# Reading an Antibody Interface on a PaaX-like Protein

One arginine, set in a helix of the target, meets both chains of the starting antibody Fv, with acidic, polar and aromatic side chains gathered around it. The target is a PaaX-like C-terminal domain-containing protein from Nocardioidaceae.

Target sequence: MTWNQTHERYRLLNEAEAELRSGVARRLPWSPAHAEAFGTPERLAQALRHRWRIRFQAQLDPTLSQEEYEATFADLLADLAPLMGRIGTHEFREELADASA

Starting Fv: VH: QVQLVQSGAEVKKPGASVKVSCKAFGYTFDSYEIHWVRQAPGQGLEWVGWINPVLDDTNYAQKFQGRVTMTRDTSISTAYMELSRLRSDDTAVYYCAREQEVGFLDYAMDYWGQGTMVTVSS VL: DIQMTQSPSSVSASVGDRVTIACRASQLIFSILNWYQQRPGKAPQLLIYAASKLESGVPSRFSGSGSGTDFTLTINSLQPEDFATYYCQQQPLLPTTFGGGTKLEIK

The predicted pose of the binder on its target:
Amino acid sequence: MTWNQTHERYRLLNEAEAELRSGVARRLPWSPAHAEAFGTPERLAQALRHRWRIRFQAQLDPTLSQEEYEATFADLLADLAPLMGRIGTHEFREELADASA
Amino acid sequence: QVQLVQSGAEVKKPGASVKVSCKAFGYTFDSYEIHWVRQAPGQGLEWVGWINPVLDDTNYAQKFQGRVTMTRDTSISTAYMELSRLRSDDTAVYYCAREQEVGFLDYAMDYWGQGTMVTVSS
Amino acid sequence: DIQMTQSPSSVSASVGDRVTIACRASQLIFSILNWYQQRPGKAPQLLIYAASKLESGVPSRFSGSGSGTDFTLTINSLQPEDFATYYCQQQPLLPTTFGGGTKLEIK
């Protein structure tokens, strides 16, 4: 994969997340540019979930106090759960329904 | 139909390198992360690291940082793990495993390769 | 790193027995906990995910429970094919870590 292809993928991921957060996109955005960069909606969704997983893991620091750790975990769930719901997966939908109940 | 087939057993001397392959069958290789997990004789499971084949992004356990490299060739649906500067305590069975998302930020290793025995002895 | 502590390290049991295996995380992981079964000479196999959900094809005699930091795996009517080593795994934090394993042996 070339540097330009990698840069374009990151640009599209940043744009997709911004659209989902602002409410401009209510579902996974999909255009010819996305098809060229990722091939399939499933691969774009995978890339977004991967990005959010890494963010979650980096911000959930095991050196935090017990109370800080638990509060951070809850905050990250509250931030990411709506985004994960908007891009939809079979396994994701089942767990989101349980978590939001 | 999902299957991960690993390369054969290796015998190495201390200081050498080993590269283990893991070929995927029966699913879209690019859609799943691949983990590497090792098991020393008579011991438990130890995570080595992962690779995301779409973004070519890797993460390694700290004890292997600087000695392990994970790569993939998507054209042949194959993941690789190379471990350098081998020592006797690297003797283990090395497994590749596919990671499936099973819930919100929740993942499980649903299919495993058969394992590759790497023996490091002088 | 999150430590996963399994107990007991081994257990001897007879066919038909009920066996309970414990797993404790050093920090809160909610219900993001997997169980694997490893038969001698074989690769591990996913048994339970999300603390309590059975992987496809796993017999109903297996059950998982717990949340937070304390988890259990229960086999309600032990069968000959269940003699194996069982591992718990926490997934949400890197490095993902496994318990030390519980070896289930025939009495």

All structures here are computed, and every effect on binding is a judgment of the modelled interface rather than a measurement. HC and LC mark the antibody's heavy and light chains, each numbered sequentially. Every design is compared with the parent, the best design so far.

## The CDR-H2 face and neighboring CDR-L3

Problem: HC L55 rests against target A47 and H50. What does the bulkier HC L55→W do?

Solution: The edit is predicted to be tolerated, and the parent stays. Tryptophan keeps target A47 and trades H50 for R9, L13 and F38, apparently an even exchange.

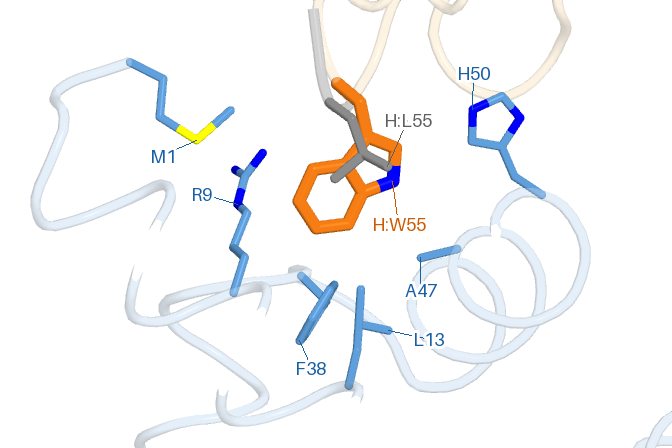
HC L55→W, with the old side chain gray, the new one orange, and target residues including R9, L13, F38, A47 and H50 blue. The close-ups each come from a single predicted structure, whose polar contacts are dashed; a bond that most other predictions lack is treated as absent in the text.

Problem: HC W50 lies against target H50, R53 and I54. How does HC W50→D fare?

Solution: It scores about level with the parent and is not kept. Aspartate makes no lasting target contact, so the ring's packing may matter less than its size suggests.

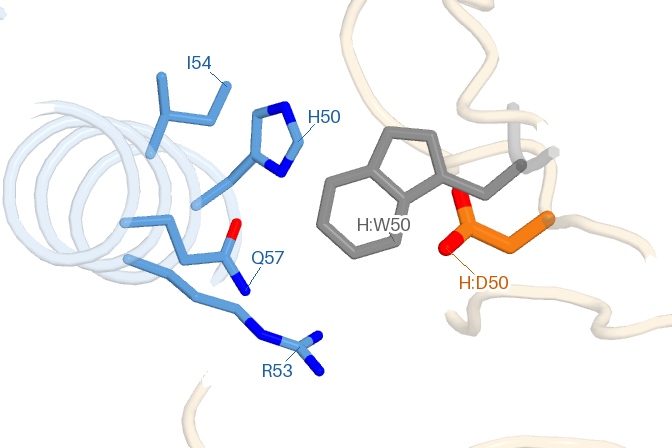
HC W50→D beside target H50, R53, I54 and Q57.

Problem: LC Q91 hydrogen-bonds to target R53. What follows from LC Q91→T?

Solution: The prediction hardly moves, and glutamine stays. The shorter threonine loses the bond and only grazes target Q57, suggesting that this bond is dispensable.

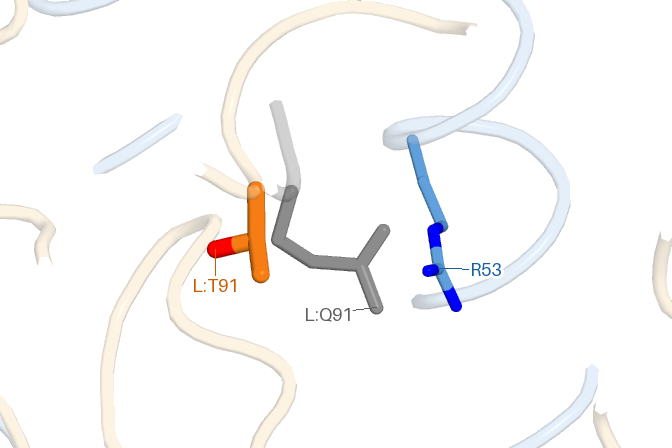
LC Q91→T with target R53.

## The edges of the interface

Problem: HC V102, in CDR-H3, has no stable target contact. Does HC V102→S matter?

Solution: It is predicted to be neutral and is left behind. The pose shifts, but serine finds no regular partner either.

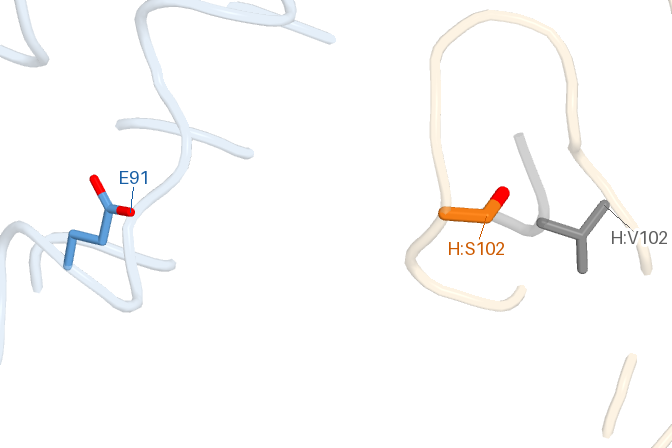
HC V102→S with target E91.

Problem: The framework residue LC Y49 also lacks a consistent target contact. What happens with LC Y49→R?

Solution: The calculation has no real preference, so the parent stands. Arginine remains unengaged, while the pose shifts and HC E33 gains a hydrogen bond to target Q46.

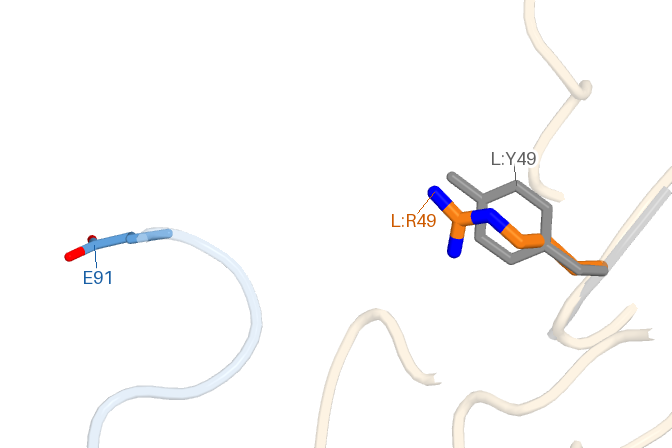
LC Y49→R with target E91.

## The heavy-chain loops

Problem: HC V54 hydrogen-bonds through its backbone to target R9. How does HC V54→L compare?

Solution: It comes out ahead in the prediction and becomes the parent. Leucine packs against target R43, although the backbone bond and the salt bridge from HC E33 to target R53 drop out. Its longer reach may suit the hydrocarbon stretch of the arginine side chain.

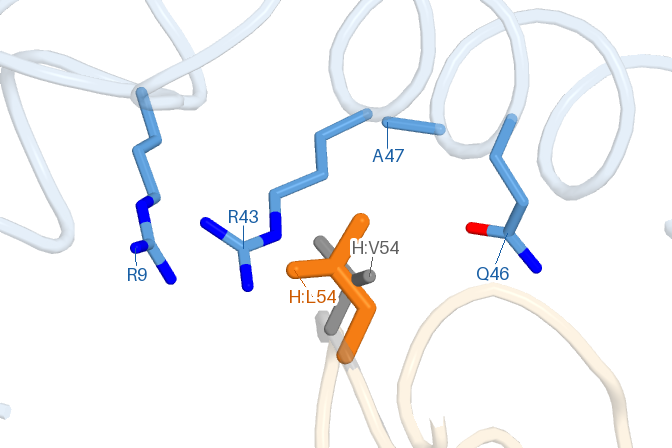
HC V54→L among target R9, R43, Q46 and A47.

Problem: HC L105 sits against target R53 and F56. What is the effect of HC L105→K?

Solution: The edit is predicted to weaken binding and is dropped. Lysine holds neither contact, and hydrogen bonds gained elsewhere do not compensate. A positive charge probably fits poorly beside an arginine and a hydrophobic ring.

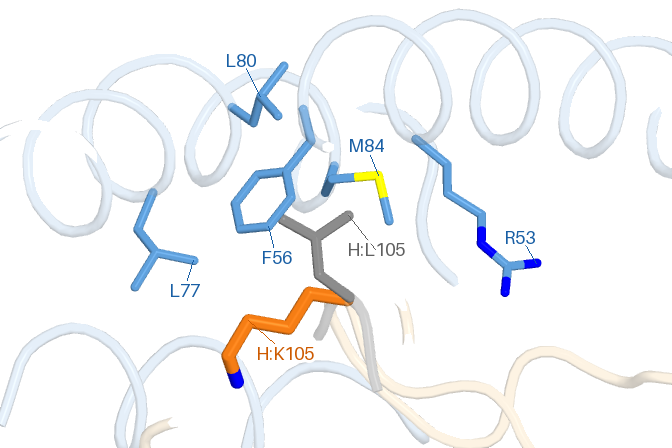
HC L105→K with target R53, F56, L77, L80 and M84.

## The light chain at the target's loop and aromatic patch

Problem: LC Q27 touches target P62 and hydrogen-bonds to its backbone. What does LC Q27→I change?

Solution: The edit is predicted to be tolerated but is not carried forward. Isoleucine packs against target P62 and Y69, perhaps offsetting the lost bond.

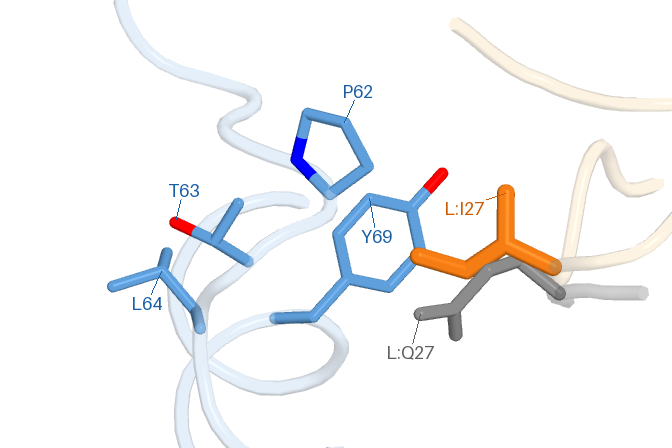
LC Q27→I beside target P62, T63, L64 and Y69.

Problem: LC L93 nestles against target L60, P62 and Y69. How does the polar edit LC L93→Q fare?

Solution: It scores below the parent, so leucine stays. Glutamine still touches target P62 and bonds to the L60 backbone, but loses packing with L60 and Y69. That nonpolar contact seems worth more than the hydrogen bond.

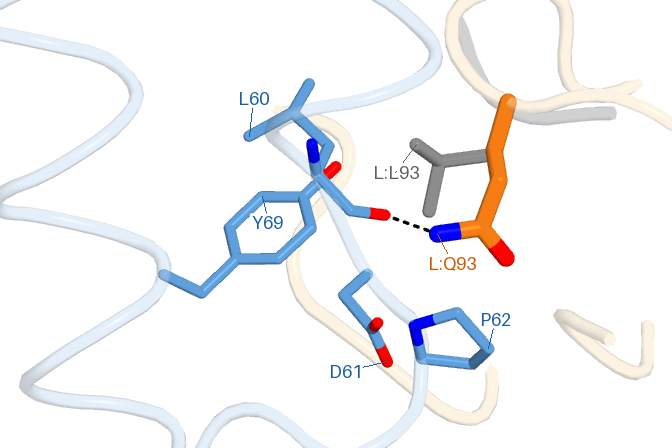
LC L93→Q with target L60, D61, P62 and Y69.

Problem: In the parent, LC P92 only brushes target F56 and Q57. What comes of LC P92→L?

Solution: It is predicted to strengthen binding greatly, and this design becomes the parent. Leucine packs against target F56 and F73, and its backbone bonds to Q57. Filling space beside the two rings is a likely reason, and removing proline's backbone constraint may help.

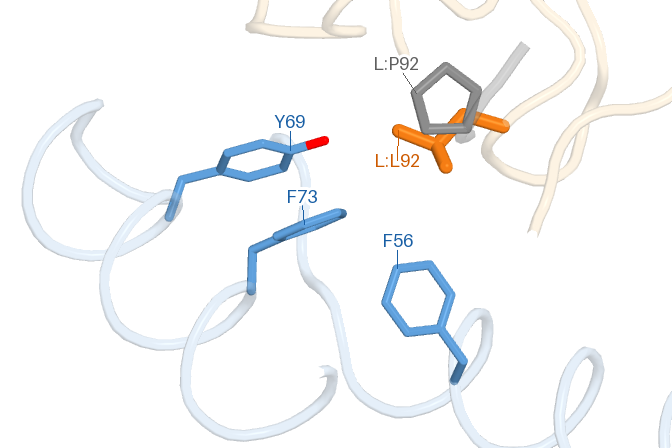
LC P92→L facing target F56, Y69 and F73.

Problem: LC L92 now holds target F56, F73 and Q57. Where does LC L92→M rank?

Solution: It comes out behind in the prediction, and leucine is retained. Methionine keeps only target F56, and LC Q27 loses its bonds to the target loop. Leucine's branched shape appears to fit better than a flexible, unbranched chain.

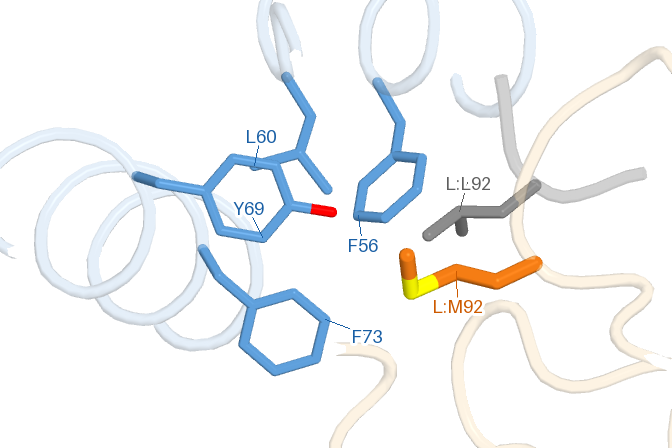
LC L92→M among target F56, L60, Y69 and F73.

Problem: LC L94 leans on target Q57. What does LC L94→Q do?

Solution: Predicted binding is about the same, and the parent remains. Glutamine keeps the contact and adds a hydrogen bond to target Q57, which may only repay the cost of shedding water.

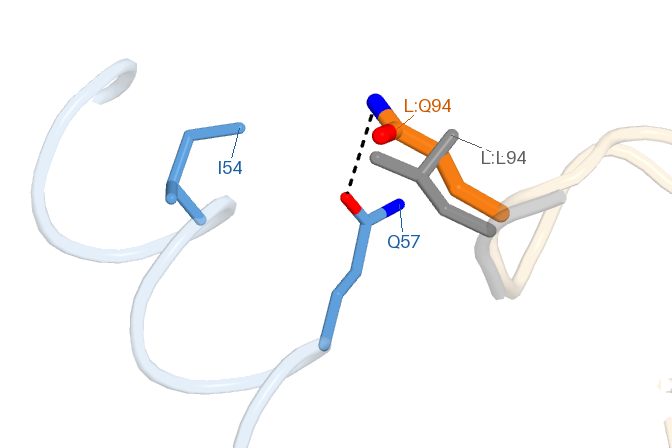
LC L94→Q beside target I54 and Q57.

## The two flanks of the site

Problem: HC S31 hydrogen-bonds to target R43 and, through its backbone, to Q46. How does HC S31→D compare?

Solution: The two score alike, and serine stays. A salt bridge to target R43 replaces those bonds, plausibly a trade of similar value.

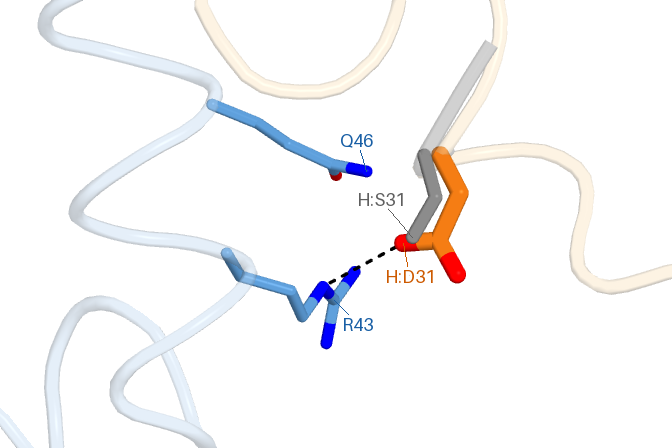
HC S31→D with target R43 and Q46.

Problem: LC L93 now contacts target Q57, L60 and P62. What happens with LC L93→H?

Solution: It is strongly disfavored by the calculation and is discarded. Histidine packs against target L60, P62 and Y69 and hydrogen-bonds to Y69, so the contacts alone do not explain the drop. As with glutamine, burying a polar group here may be costly.

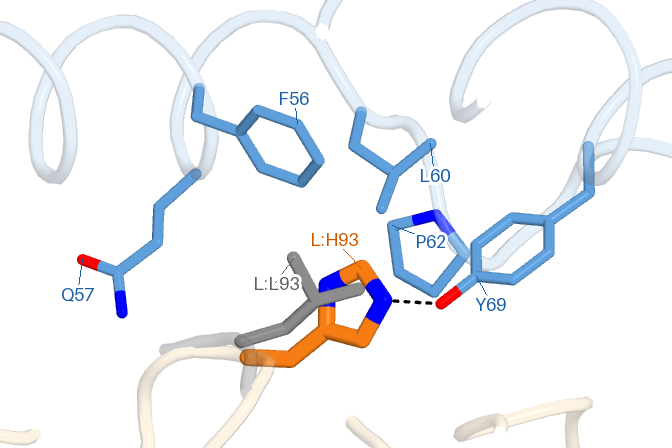
LC L93→H among target F56, Q57, L60, P62 and Y69.

## Around target H50

Problem: HC D57 hydrogen-bonds to target H50. What follows from HC D57→L?

Solution: The edit is predicted to be severely damaging, so aspartate stays. Leucine touches the histidine but cannot hydrogen-bond to it, which probably matters. Contacts also rearrange elsewhere: HC W50 leaves target I54, and LC Q27 loses its bonds to the target loop.

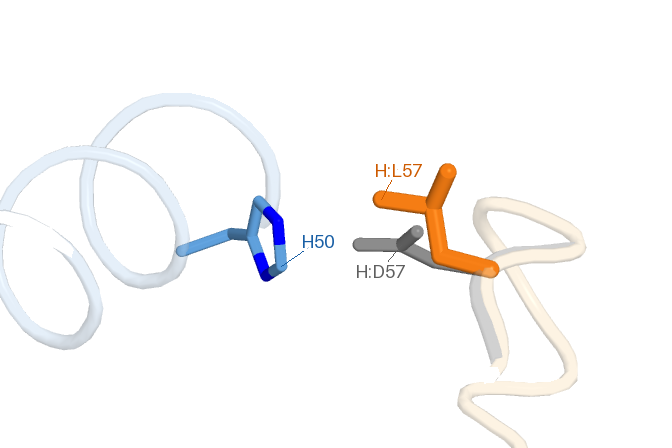
HC D57→L at target H50, with the old binder laid onto the new pose.

Problem: In the current parent, HC E33 hydrogen-bonds to target H50 and forms a salt bridge with R53. How does HC E33→T fare?

Solution: It scores above the parent and is kept. Threonine merely skims target H50, so its own contacts do not explain the gain. Elsewhere, HC L55 reaches target Y10, LC L93 meets target F56, and the LC Q91 backbone bonds to target R53, though some other contacts lapse. The smaller side chain may let the interface settle differently.

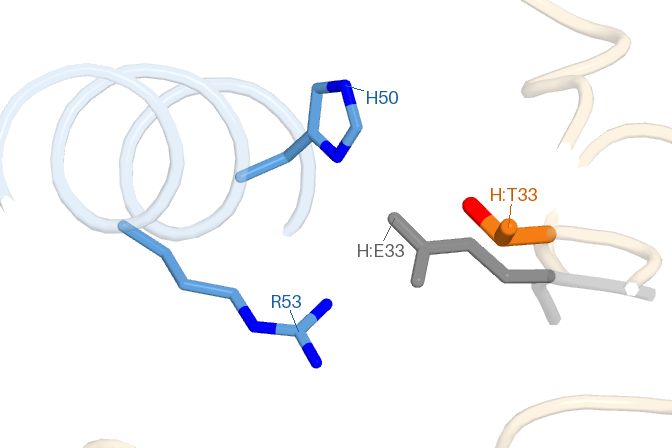
HC E33→T beside target H50 and R53.

## The whole interface

The best design combines HC E33→T/V54→L with LC P92→L. It scores far above the start, and its interface is predicted with confidence.

Final Fv: VH: QVQLVQSGAEVKKPGASVKVSCKAFGYTFDSYTIHWVRQAPGQGLEWVGWINPLLDDTNYAQKFQGRVTMTRDTSISTAYMELSRLRSDDTAVYYCAREQEVGFLDYAMDYWGQGTMVTVSS VL: DIQMTQSPSSVSASVGDRVTIACRASQLIFSILNWYQQRPGKAPQLLIYAASKLESGVPSRFSGSGSGTDFTLTINSLQPEDFATYYCQQQLLLPTTFGGGTKLEIK

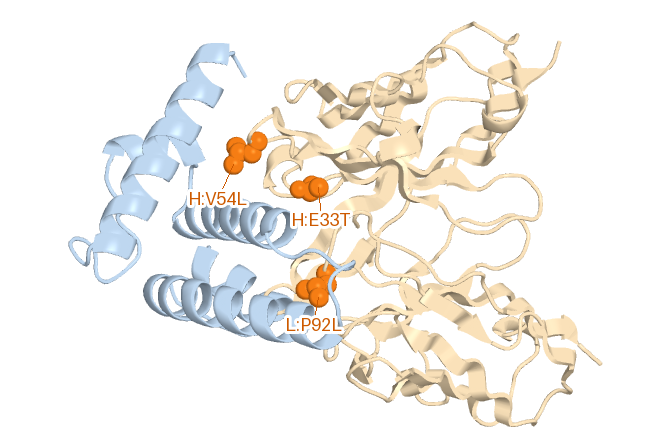
The final complex, with the target pale blue, the binder pale orange, and side chains that differ from the start as orange spheres.

Some modelled contacts were never varied, so their weight is unknown. HC F104 sits against target L77, L80, A81 and M84, while HC D30, E99, E101 and D110 pair with target R43, R53, R49 and R93, respectively. Other positions appear permissive: HC 31, 50, 55 and 102 and LC 27, 49, 91 and 94 each tolerate the one edit tried.

The predictions favor leucines along the target's hydrophobic surface: LC L92 at target F56 and F73, LC L93 at target L60 and P62, and HC L105 at target F56. Around target H50, they favor a hydrogen-bonding aspartate at HC 57, threonine over glutamate at HC 33, and leucine over valine at nearby HC 54. They disfavor lysine at HC 105, polar side chains at LC 93, proline or methionine at LC 92, and a nonpolar leucine at HC 57.